Researcher: A leucine near the end of a helix anchors this site on an esterase family protein from Bacteroidota.

The target sequence is: MYYQELTRGMAITDEVLTIHSTFLNREVTCSLLVPESLDELNKISLLLLNDGQELENLKLKTTLENLYNNQQIVPVLVAAIHANEERIQEYGVSGTPDFKGRGSKASAYTSFITQELLPKLQELVGLKTFNNIAFAGFSLGGLSALDIVWNNPQMFNKAGAFSGSFWWRSKDLNDGYDEAQDRIMHKMIGQKKHQPGLKFWFQTGTKDETADRNHNGIIDSLDDTVDLIKTLRHKGYDAWKDIQYLEVVNGQHNIETWSKAMPKFLRWAFSK

The starting nanobody is: EVQLVESGGGLVQAGGSLRLSCVASGIDFSKFPVAWYRQPPGNERDWVATILGGSTLYADSVKGRFTVSRDNAKNTLYLQMNSLEPEDTATYYCWDANNDIWGQGTLVTVSS

Here is the predicted structure of the unmutated complex.
């Protein structure tokens, strides 16, 4: 266990890690944010973050510096994975493309994370242990992060989804769509066993979108997220210990809203 | 073409010191994570030390005895090995994590 007083004034360095992925058949760039005190730890907290190309716009380094100065989180190694033009195909739910065939490479992305990225990060830190691994993302990247964590509970501890794309569906709305059966993430979680040790963080903005499929006066992103939380609770996840939900009044589907929510996610994931 | 060349190995008495060098060409060592590994005779490679961002990380077995450093002007990674023990006998490799490239290795033999 790491002492909180070691984080005051902690320096964070930026570094770039590039991996040739055989699964994705491309170079993948990861931006690393490395806390100065990493060598003092035998057990390392790790954050994987989708959409690493947005790291500066998220102001994540400044956010971490402020949290360290206020002694609110333990030191965290961040690996922010850059997307490229393949984003819509690489994110998604492994093995289950949506109704337009999007997410067709989600299985390959999962293999990149579990078989290429995580082992490379482990090689860099030697015999130290990643004992608290959270994986987070935004929109489709939030769906992707949740999918990977849910299906790999032996490797991950926590998933974070900011404005997650939980509308992801197997049928078009005009093609016999059934809300209970065709939302891909809800169905997958509903069909699988409780995964002990996992915890989940969700954020929505009340202005994320304008669509309202069931005409109940609540936008789809809020409905889809709340329904997913209900599905997790039916699996036995405790609403207070295992699940956190942040609804941002007037929050939008954008980096500004997500950046403002980030400190709450980080405190949830990496407080003592 | 990226190349890594280790040097400075040799035979040394227990309690002695050696400094290993790894000279890189084709990349700028100052920008990427780099590490030392070693392979004892008949065994798998063991992690020794890493430079990652502003942090230097060490295996417990070498901590306090070995120091990793980098000379950016010479594009060279160093491993200073003090208080050497027979268990430190191994071929030592430097590793460029970005390109996933290993050097050819330099043999260190520590006699009792």
């Amino acid at each position: 266990m790491y002492y909180q007083e070691l984080t005051r004034g902690m320096a964070i360095t930026d570094e770039v890690l590039t991996i040739h992925s055989t699964f994705l058949n491309r170079e993948v760039t990861c931006s690393l944010l490395v806390p100065e005190s990493l060598d003092e730890l035998n057990k390392i907290s790790l954050l994987l973050l989708n959409d690493g190309q947005e790291l500066e716009n998220l102001k994540l380094k400044t956010t971490l510096e402020n949290l360290y100065n206020n002694q609110q989180i333990v030191p965290v190694l961040v690996a922010a994975i850059h997307a490229n033009e393949e984003r819509i195909q690489e994110y998604g739910v492994s093995g289950t493309p949506d109704f337009k065939g999007r997410g067709s490479k989600a299985s390959a992305y999962t293999s990149f994370i579990t078989q290429e990225l995580l082992p490379k990060l482990q090689e860099l830190v030697g015999l130290k242990t990643f004992n608290n691994i959270a994986f987070a993302g935004f929109s489709l990247g939030g769906l992707s992060a949740l999918d990977i964590v849910w299906n790999n509970p032996q490797m991950f501890n926590k998933a974070g989804a900011f404005s997650g794309s939980f509308w992801w569906r197997s049928k078009d709305l005009n093609d016999g769509y059934d809300e209970a059966q065709d939302r891909i993430m809800h169905k997958m979680i509903g069909q699988k066993k409780h995964q002990p040790g996992l915890k989940f963080w969700f954020q929505t903005g009340t202005k994320d979108e304008t669509a309202d499929r069931n005409h109940n006066g609540i936008i789809d992103s809020l409905d889809d997220t709340v329904d997913l939380i209900k599905t997790l609770r039916h699996k036995g996840y405790d609403a207070w210990k295992d699940i956190q939900y942040l609804e941002v009044v007037n929050g939008q589907h954008n980096i500004e809203t997500w950046s403002k929510a980030m400190p709450k996610f980080l405190r949830w994931a990496f407080s003592k | 073409e990226v190349q890594l060349v280790e040097s400075g190995g040799g035979l040394v008495q227990a309690g002695g010191s050696l400094r290993l060098s790894c000279v890189a060409s084709g990349i700028d060592f100052s920008k990427f994570p780099v590490a030392w590994y070693r392979q004892p005779p008949g065994n798998e490679r063991d992690w020794v030390a890493t430079i990652l961002g502003g942090s230097t990380l060490y295996a417990d077995s070498v901590k306090g005895r070995f120091t990793v450093s980098r000379d950016n002007a010479k594009n060279t990674l160093y491993l200073q090995m003090n208080s050497l023990e027979p268990e430190d006998t191994a071929t030592y490799y430097c590793w460029d994590a970005n390109n996933d490239i290993w050097g050819q290795g330099t043999l260190v033999t520590v006699s009792s």

How do they meet?

Modeller: That target leucine, Leu124, touches binder Pro33, Thr50, Trp95 and Ala97, numbered sequentially rather than by an antibody scheme. Beside it, the target offers a strand from Thr13 to Thr18 and a loop around Leu38. Every structure and binding outcome here is computed, with nothing measured.

Researcher: What about Thr56 to Ile with Leu57 to Gln, in the binder's CDR2?

Modeller: Thr56 grazes target Asp39, while Leu57 rests against target Leu38, Asp39, Val125 and Lys128. Predicted affinity is much lower, and no reliable pose emerges. A polar amide may suit that partly greasy patch poorly, though either substitution could be responsible.

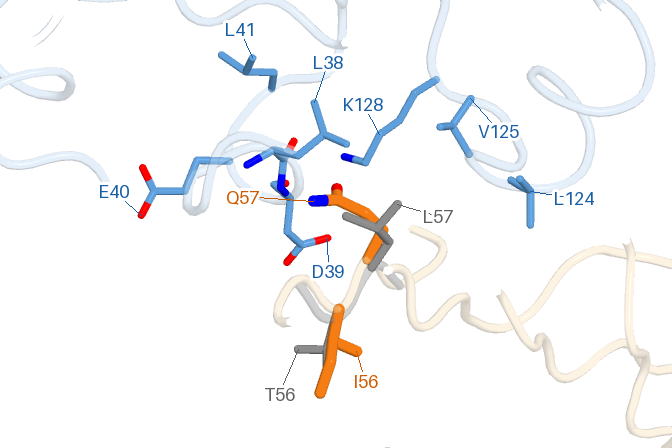
Thr56 to Ile and Leu57 to Gln, overlaid on the earlier pose near target Leu38 and Asp39, with old side chains gray, new ones orange and target residues blue. Throughout, dashed lines are the polar contacts of just the one model drawn; the description keeps to bonds found in a majority of the models.

Researcher: And Leu57 to Trp alone?

Modeller: This replaces the same leucine against target Leu38 and Val125. The mutant has lower predicted affinity than the start and cannot be placed with confidence. The indole may be too bulky here.

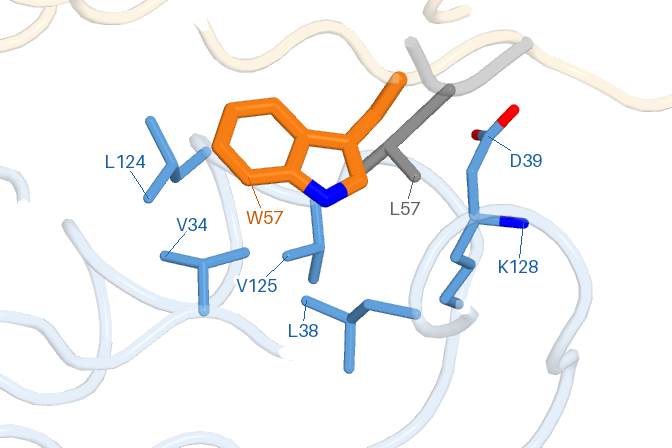
Leu57 to Trp, near target Leu38, Val125 and Lys128.

Researcher: Leu57 to Phe, with Asn98 to Ser in CDR3?

Modeller: Leu57 sits on that patch, while Asn98 touches target Leu17 and Thr18, hydrogen-bonding to the latter's backbone. Predicted affinity is higher, making this the running best. Phe57 covers target Leu38, Asp39 and Val125, and Ser98 keeps the Thr18 bond. A flat, nonpolar ring plausibly fits well, but neither substitution is isolated.

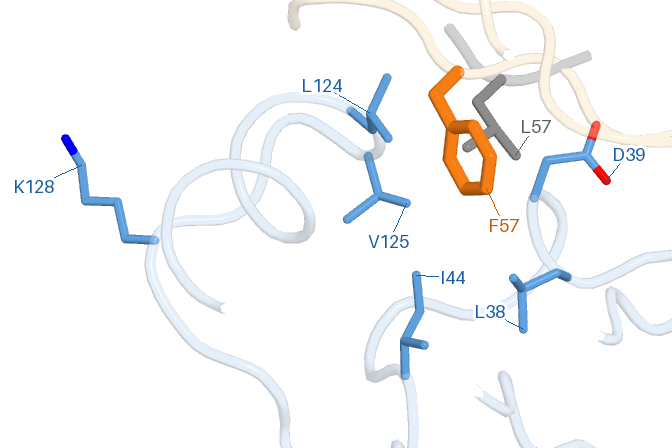
Leu57 to Phe, near target Leu38, Asp39 and Val125.

Researcher: From there, Thr50 to Met with Phe57 back to Leu?

Modeller: Thr50, in CDR2, touches target Leu124 and hydrogen-bonds to its backbone, and Phe57 meets neighbouring Val125. Predicted affinity is far lower, without a dependable pose. Methionine lacks the hydroxyl for that bond, which may compound the loss of the ring.

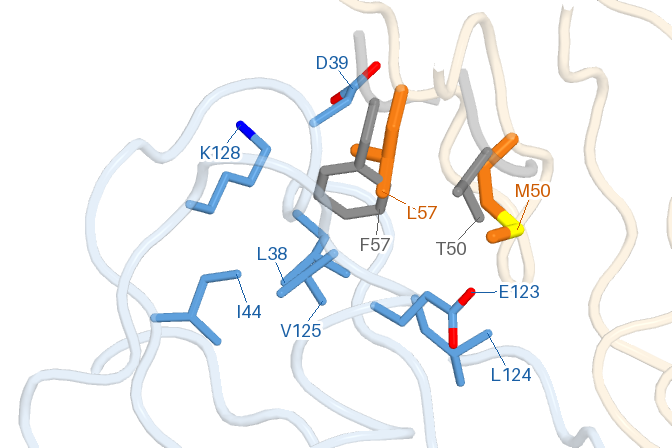
Thr50 to Met and Phe57 to Leu, near target Leu124 and Val125.

Researcher: What does Gly53 to Arg do?

Modeller: This CDR2 glycine bonds through its backbone to target Glu15. The mutant's predicted affinity is much lower. Arg53 keeps that bond and adds one to the target's Asp14 backbone, but binder Lys31 and Phe32 lose their hold on target Val16. Making room for a side chain seems to disturb CDR1's pairing with the strand.

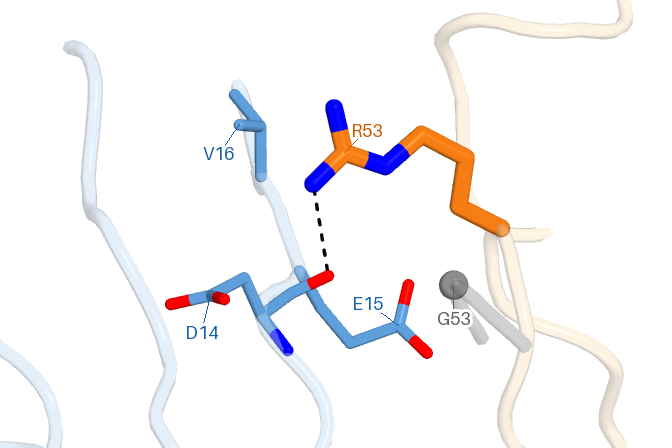
Gly53 to Arg, with the old binder overlaid on the new pose, near target Asp14, Glu15 and Val16.

Researcher: Ser98 to His?

Modeller: Ser98 touches target Thr18 and bonds to its backbone. Predicted affinity is about unchanged, so serine stays. His98 touches target Val16 and uses its own backbone to bond to Thr18, apparently an even trade.

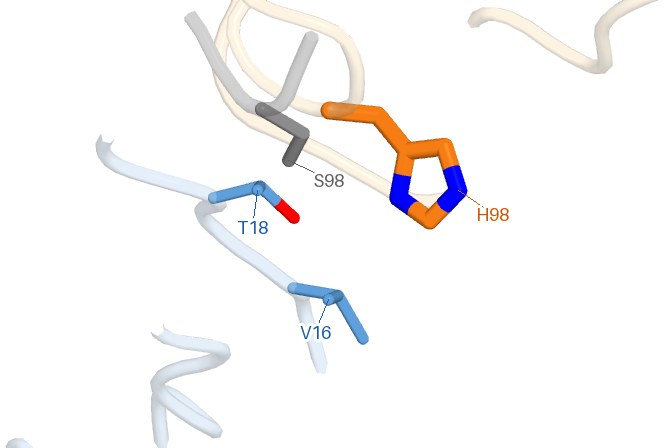
Ser98 to His, with the old binder overlaid on the new pose, near target Val16 and Thr18.

Researcher: And Ser98 to Gly?

Modeller: That removes the side chain touching target Thr18. Predicted affinity comes out higher, and this becomes the running best. Gly98 bonds to Thr18 through its backbone, and binder Tyr37 gains a hydrogen bond to target Lys120. The serine hydroxyl appears dispensable.

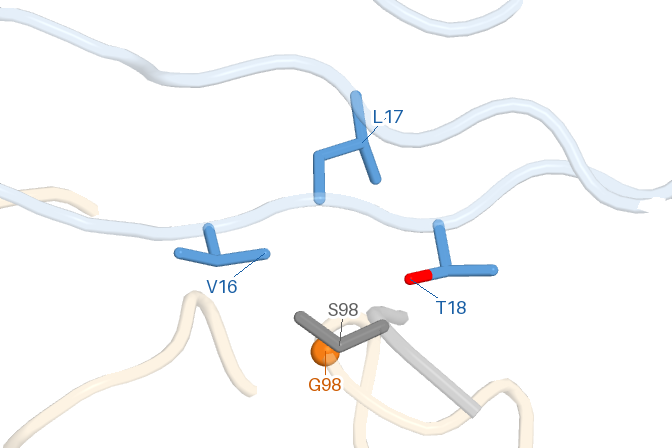
Ser98 to Gly, with the old binder overlaid on the new pose, near target Val16, Leu17 and Thr18.

Researcher: What about Ser55 to Leu, in CDR2?

Modeller: Ser55 hydrogen-bonds to the target loop at Leu38 and Asp39. The mutant has higher predicted affinity and is carried forward. Leu55 lies against target Val34, Ser37 and Leu38. Binder Phe57 trades target Asp39 and Lys128 for Leu41 and Ile44, and binder Leu52 reaches target Leu77. Burying nonpolar surface probably outweighs hydrogen bonds for which water competes.

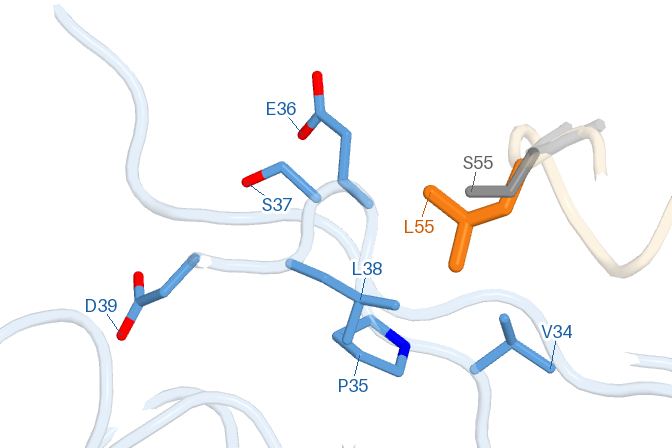
Ser55 to Leu, near target Val34, Ser37, Leu38 and Asp39.

Researcher: Ala97 to Gly, together with Gly98 back to Ser?

Modeller: Both CDR3 residues bond to target Thr18 through their backbones. Predicted affinity is higher, so the pair joins the running best. Those bonds persist, while binder Pro33 and Trp95 gain contact with target Leu17. Moving the glycine may let the loop settle closer, although the two substitutions cannot be separated.

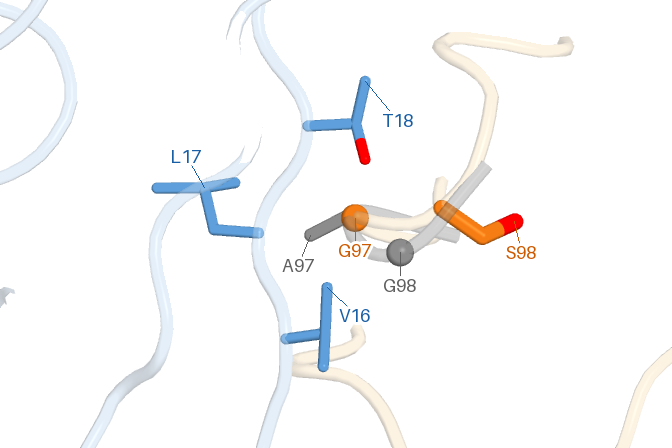
Ala97 to Gly and Gly98 to Ser, near target Leu17 and Thr18.

Researcher: Pro33 to Val with Ser98 to Leu?

Modeller: Pro33, in CDR1, nestles against target Glu15, Leu17 and Leu32, and Ser98 bonds to target Thr18. Predicted affinity is sharply lower, and the pose is uncertain. Losing proline's rigidity, adding bulk in CDR3, or both could be the cause.

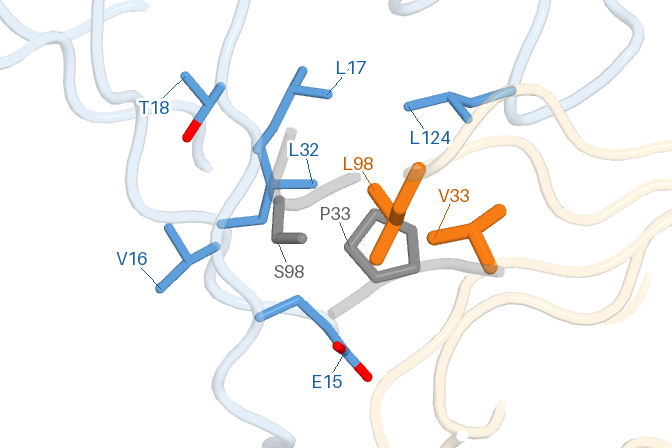
Pro33 to Val and Ser98 to Leu, near target Glu15, Leu17, Thr18 and Leu32.

Researcher: Phe32 to Tyr with Phe57 to Ile?

Modeller: Phe32, in CDR1, touches target Val16, while Phe57 spans target Leu38, Leu41, Ile44 and Val125. This pair gives lower predicted affinity. Tyr32 still meets Val16, but Ile57 retains only Val125. That suggests isoleucine cannot span the patch, though the tyrosine may also contribute.

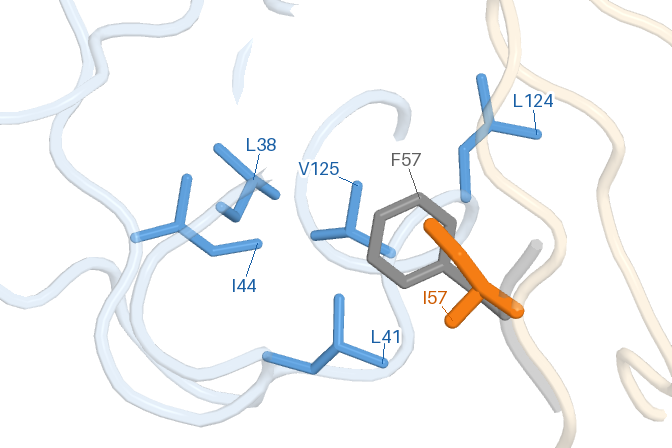
Phe57 to Ile, near target Leu38, Leu41, Ile44 and Val125.

Researcher: How about Phe57 to Trp with Trp95 to Ile?

Modeller: Phe57 covers that same patch, and Trp95, in CDR3, bridges target Leu17, Lys120 and Leu124. Predicted affinity is far lower. Trp57 exchanges target Leu41 for Lys128, Ile95 makes no lasting contact, and binder Pro33 leaves target Leu17 and Leu32. Losing the broad bridge between strand and helix probably matters, but Trp57 is also unfavorable alone in the starting design.

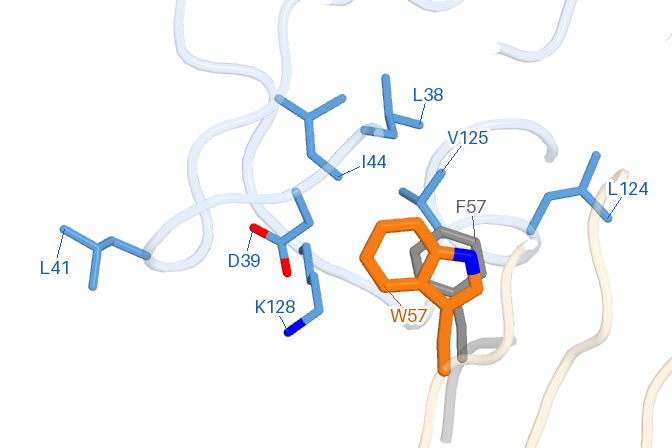
Phe57 to Trp, near target Leu38, Ile44, Val125 and Lys128.

Researcher: Pro33 to Arg?

Modeller: The proline contacts target Glu15, Leu17 and Leu32. Predicted affinity is much lower, with no trustworthy placement. Arginine could in principle pair with the glutamate, but a long, charged side chain probably fits badly against the leucines.

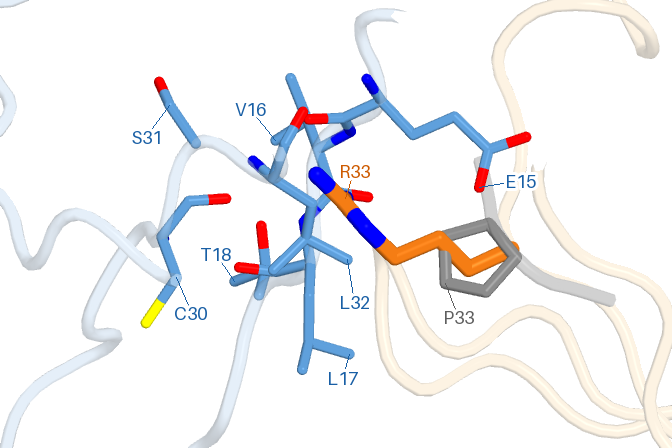
Pro33 to Arg, overlaid on the earlier pose near target Glu15, Leu17 and Leu32.

Researcher: Gly53 to Gln?

Modeller: Gly53 still has its backbone bond to target Glu15. The substitution leaves predicted affinity far lower. Gln53 keeps the bond and touches target Thr13 and Glu15, but the binder shifts, and its Lys31 and Phe32 lose target Val16. As with arginine here, local gains seem to cost the strand pairing.

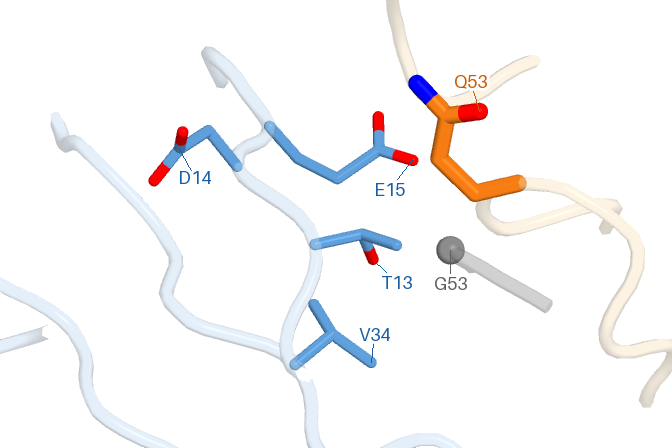
Gly53 to Gln, near target Thr13, Asp14 and Glu15.

Researcher: Ser98 to Thr?

Modeller: Ser98 bonds through its backbone to target Thr18. Predicted affinity is much lower. That bond survives, yet binder Leu55 loses target Val34 and Ser37, and binder Phe57 loses target Ile44. The local contacts do not explain so large an effect from one methyl group.

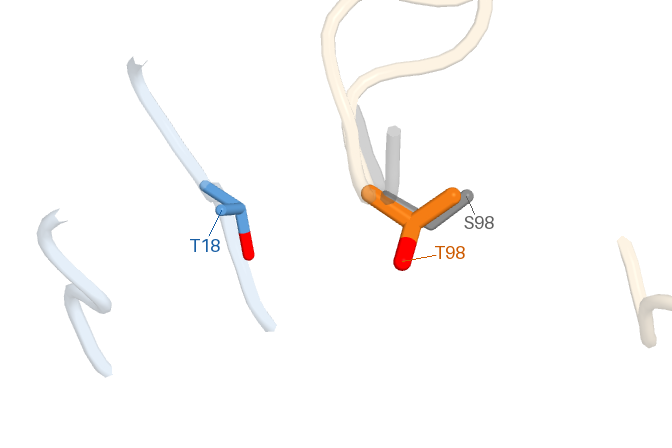
Ser98 to Thr, beside target Thr18.

Researcher: Phe57 to Tyr?

Modeller: The ring lies against target Leu38, Leu41, Ile44 and Val125. With tyrosine, predicted affinity is lower. Tyr57 keeps only Ile44 and Val125, and binder Leu55 loses target Val34 and Ser37. The hydroxyl may resist burial and displace the ring.

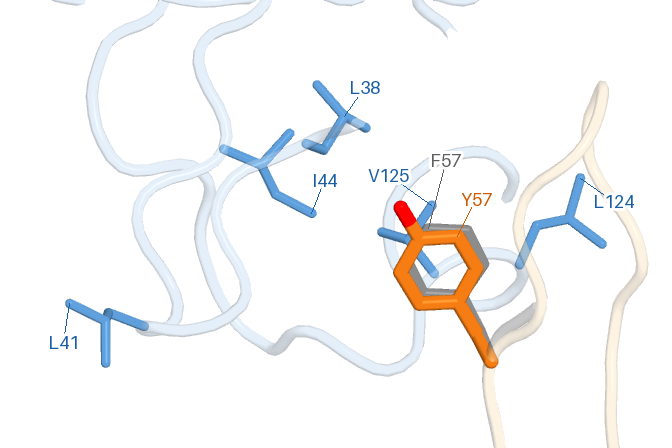
Phe57 to Tyr, near target Leu38, Leu41, Ile44 and Val125.

Researcher: Which design is best overall?

Modeller: The one carrying Ser55 to Leu, Leu57 to Phe, Ala97 to Gly and Asn98 to Ser. Its predicted affinity is far higher than the start's, and its interface is confidently modelled.

Its sequence is: EVQLVESGGGLVQAGGSLRLSCVASGIDFSKFPVAWYRQPPGNERDWVATILGGLTFYADSVKGRFTVSRDNAKNTLYLQMNSLEPEDTATYYCWDGSNDIWGQGTLVTVSS

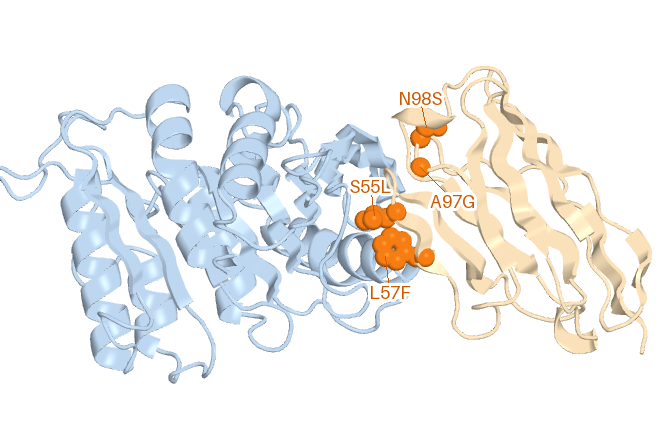
The whole final complex, with the target pale blue, the binder pale orange and side chains that differ from the start as orange spheres.

Researcher: So what does this target want from a binder?

Modeller: The predictions favor nonpolar CDR2 side chains around target Leu38: leucine at binder position 55 and phenylalanine at 57, the latter also reaching target Leu41, Ile44 and Val125. Against target Leu124, they favor keeping binder Thr50 with its hydroxyl and Trp95 with its broad ring, though each is changed only alongside another substitution. Framework Tyr37 and Trp47 also contact that helix but are never varied.

Along the target strand, they favor backbone hydrogen bonds and compact binder residues: Pro33, Gly53, and Gly97 paired with Ser98. They disfavor arginine at binder position 33, long side chains at 53, tryptophan or tyrosine at 57, and threonine at 98. An added contact is a poor bargain in these models when it pulls CDR1 away from target Val16.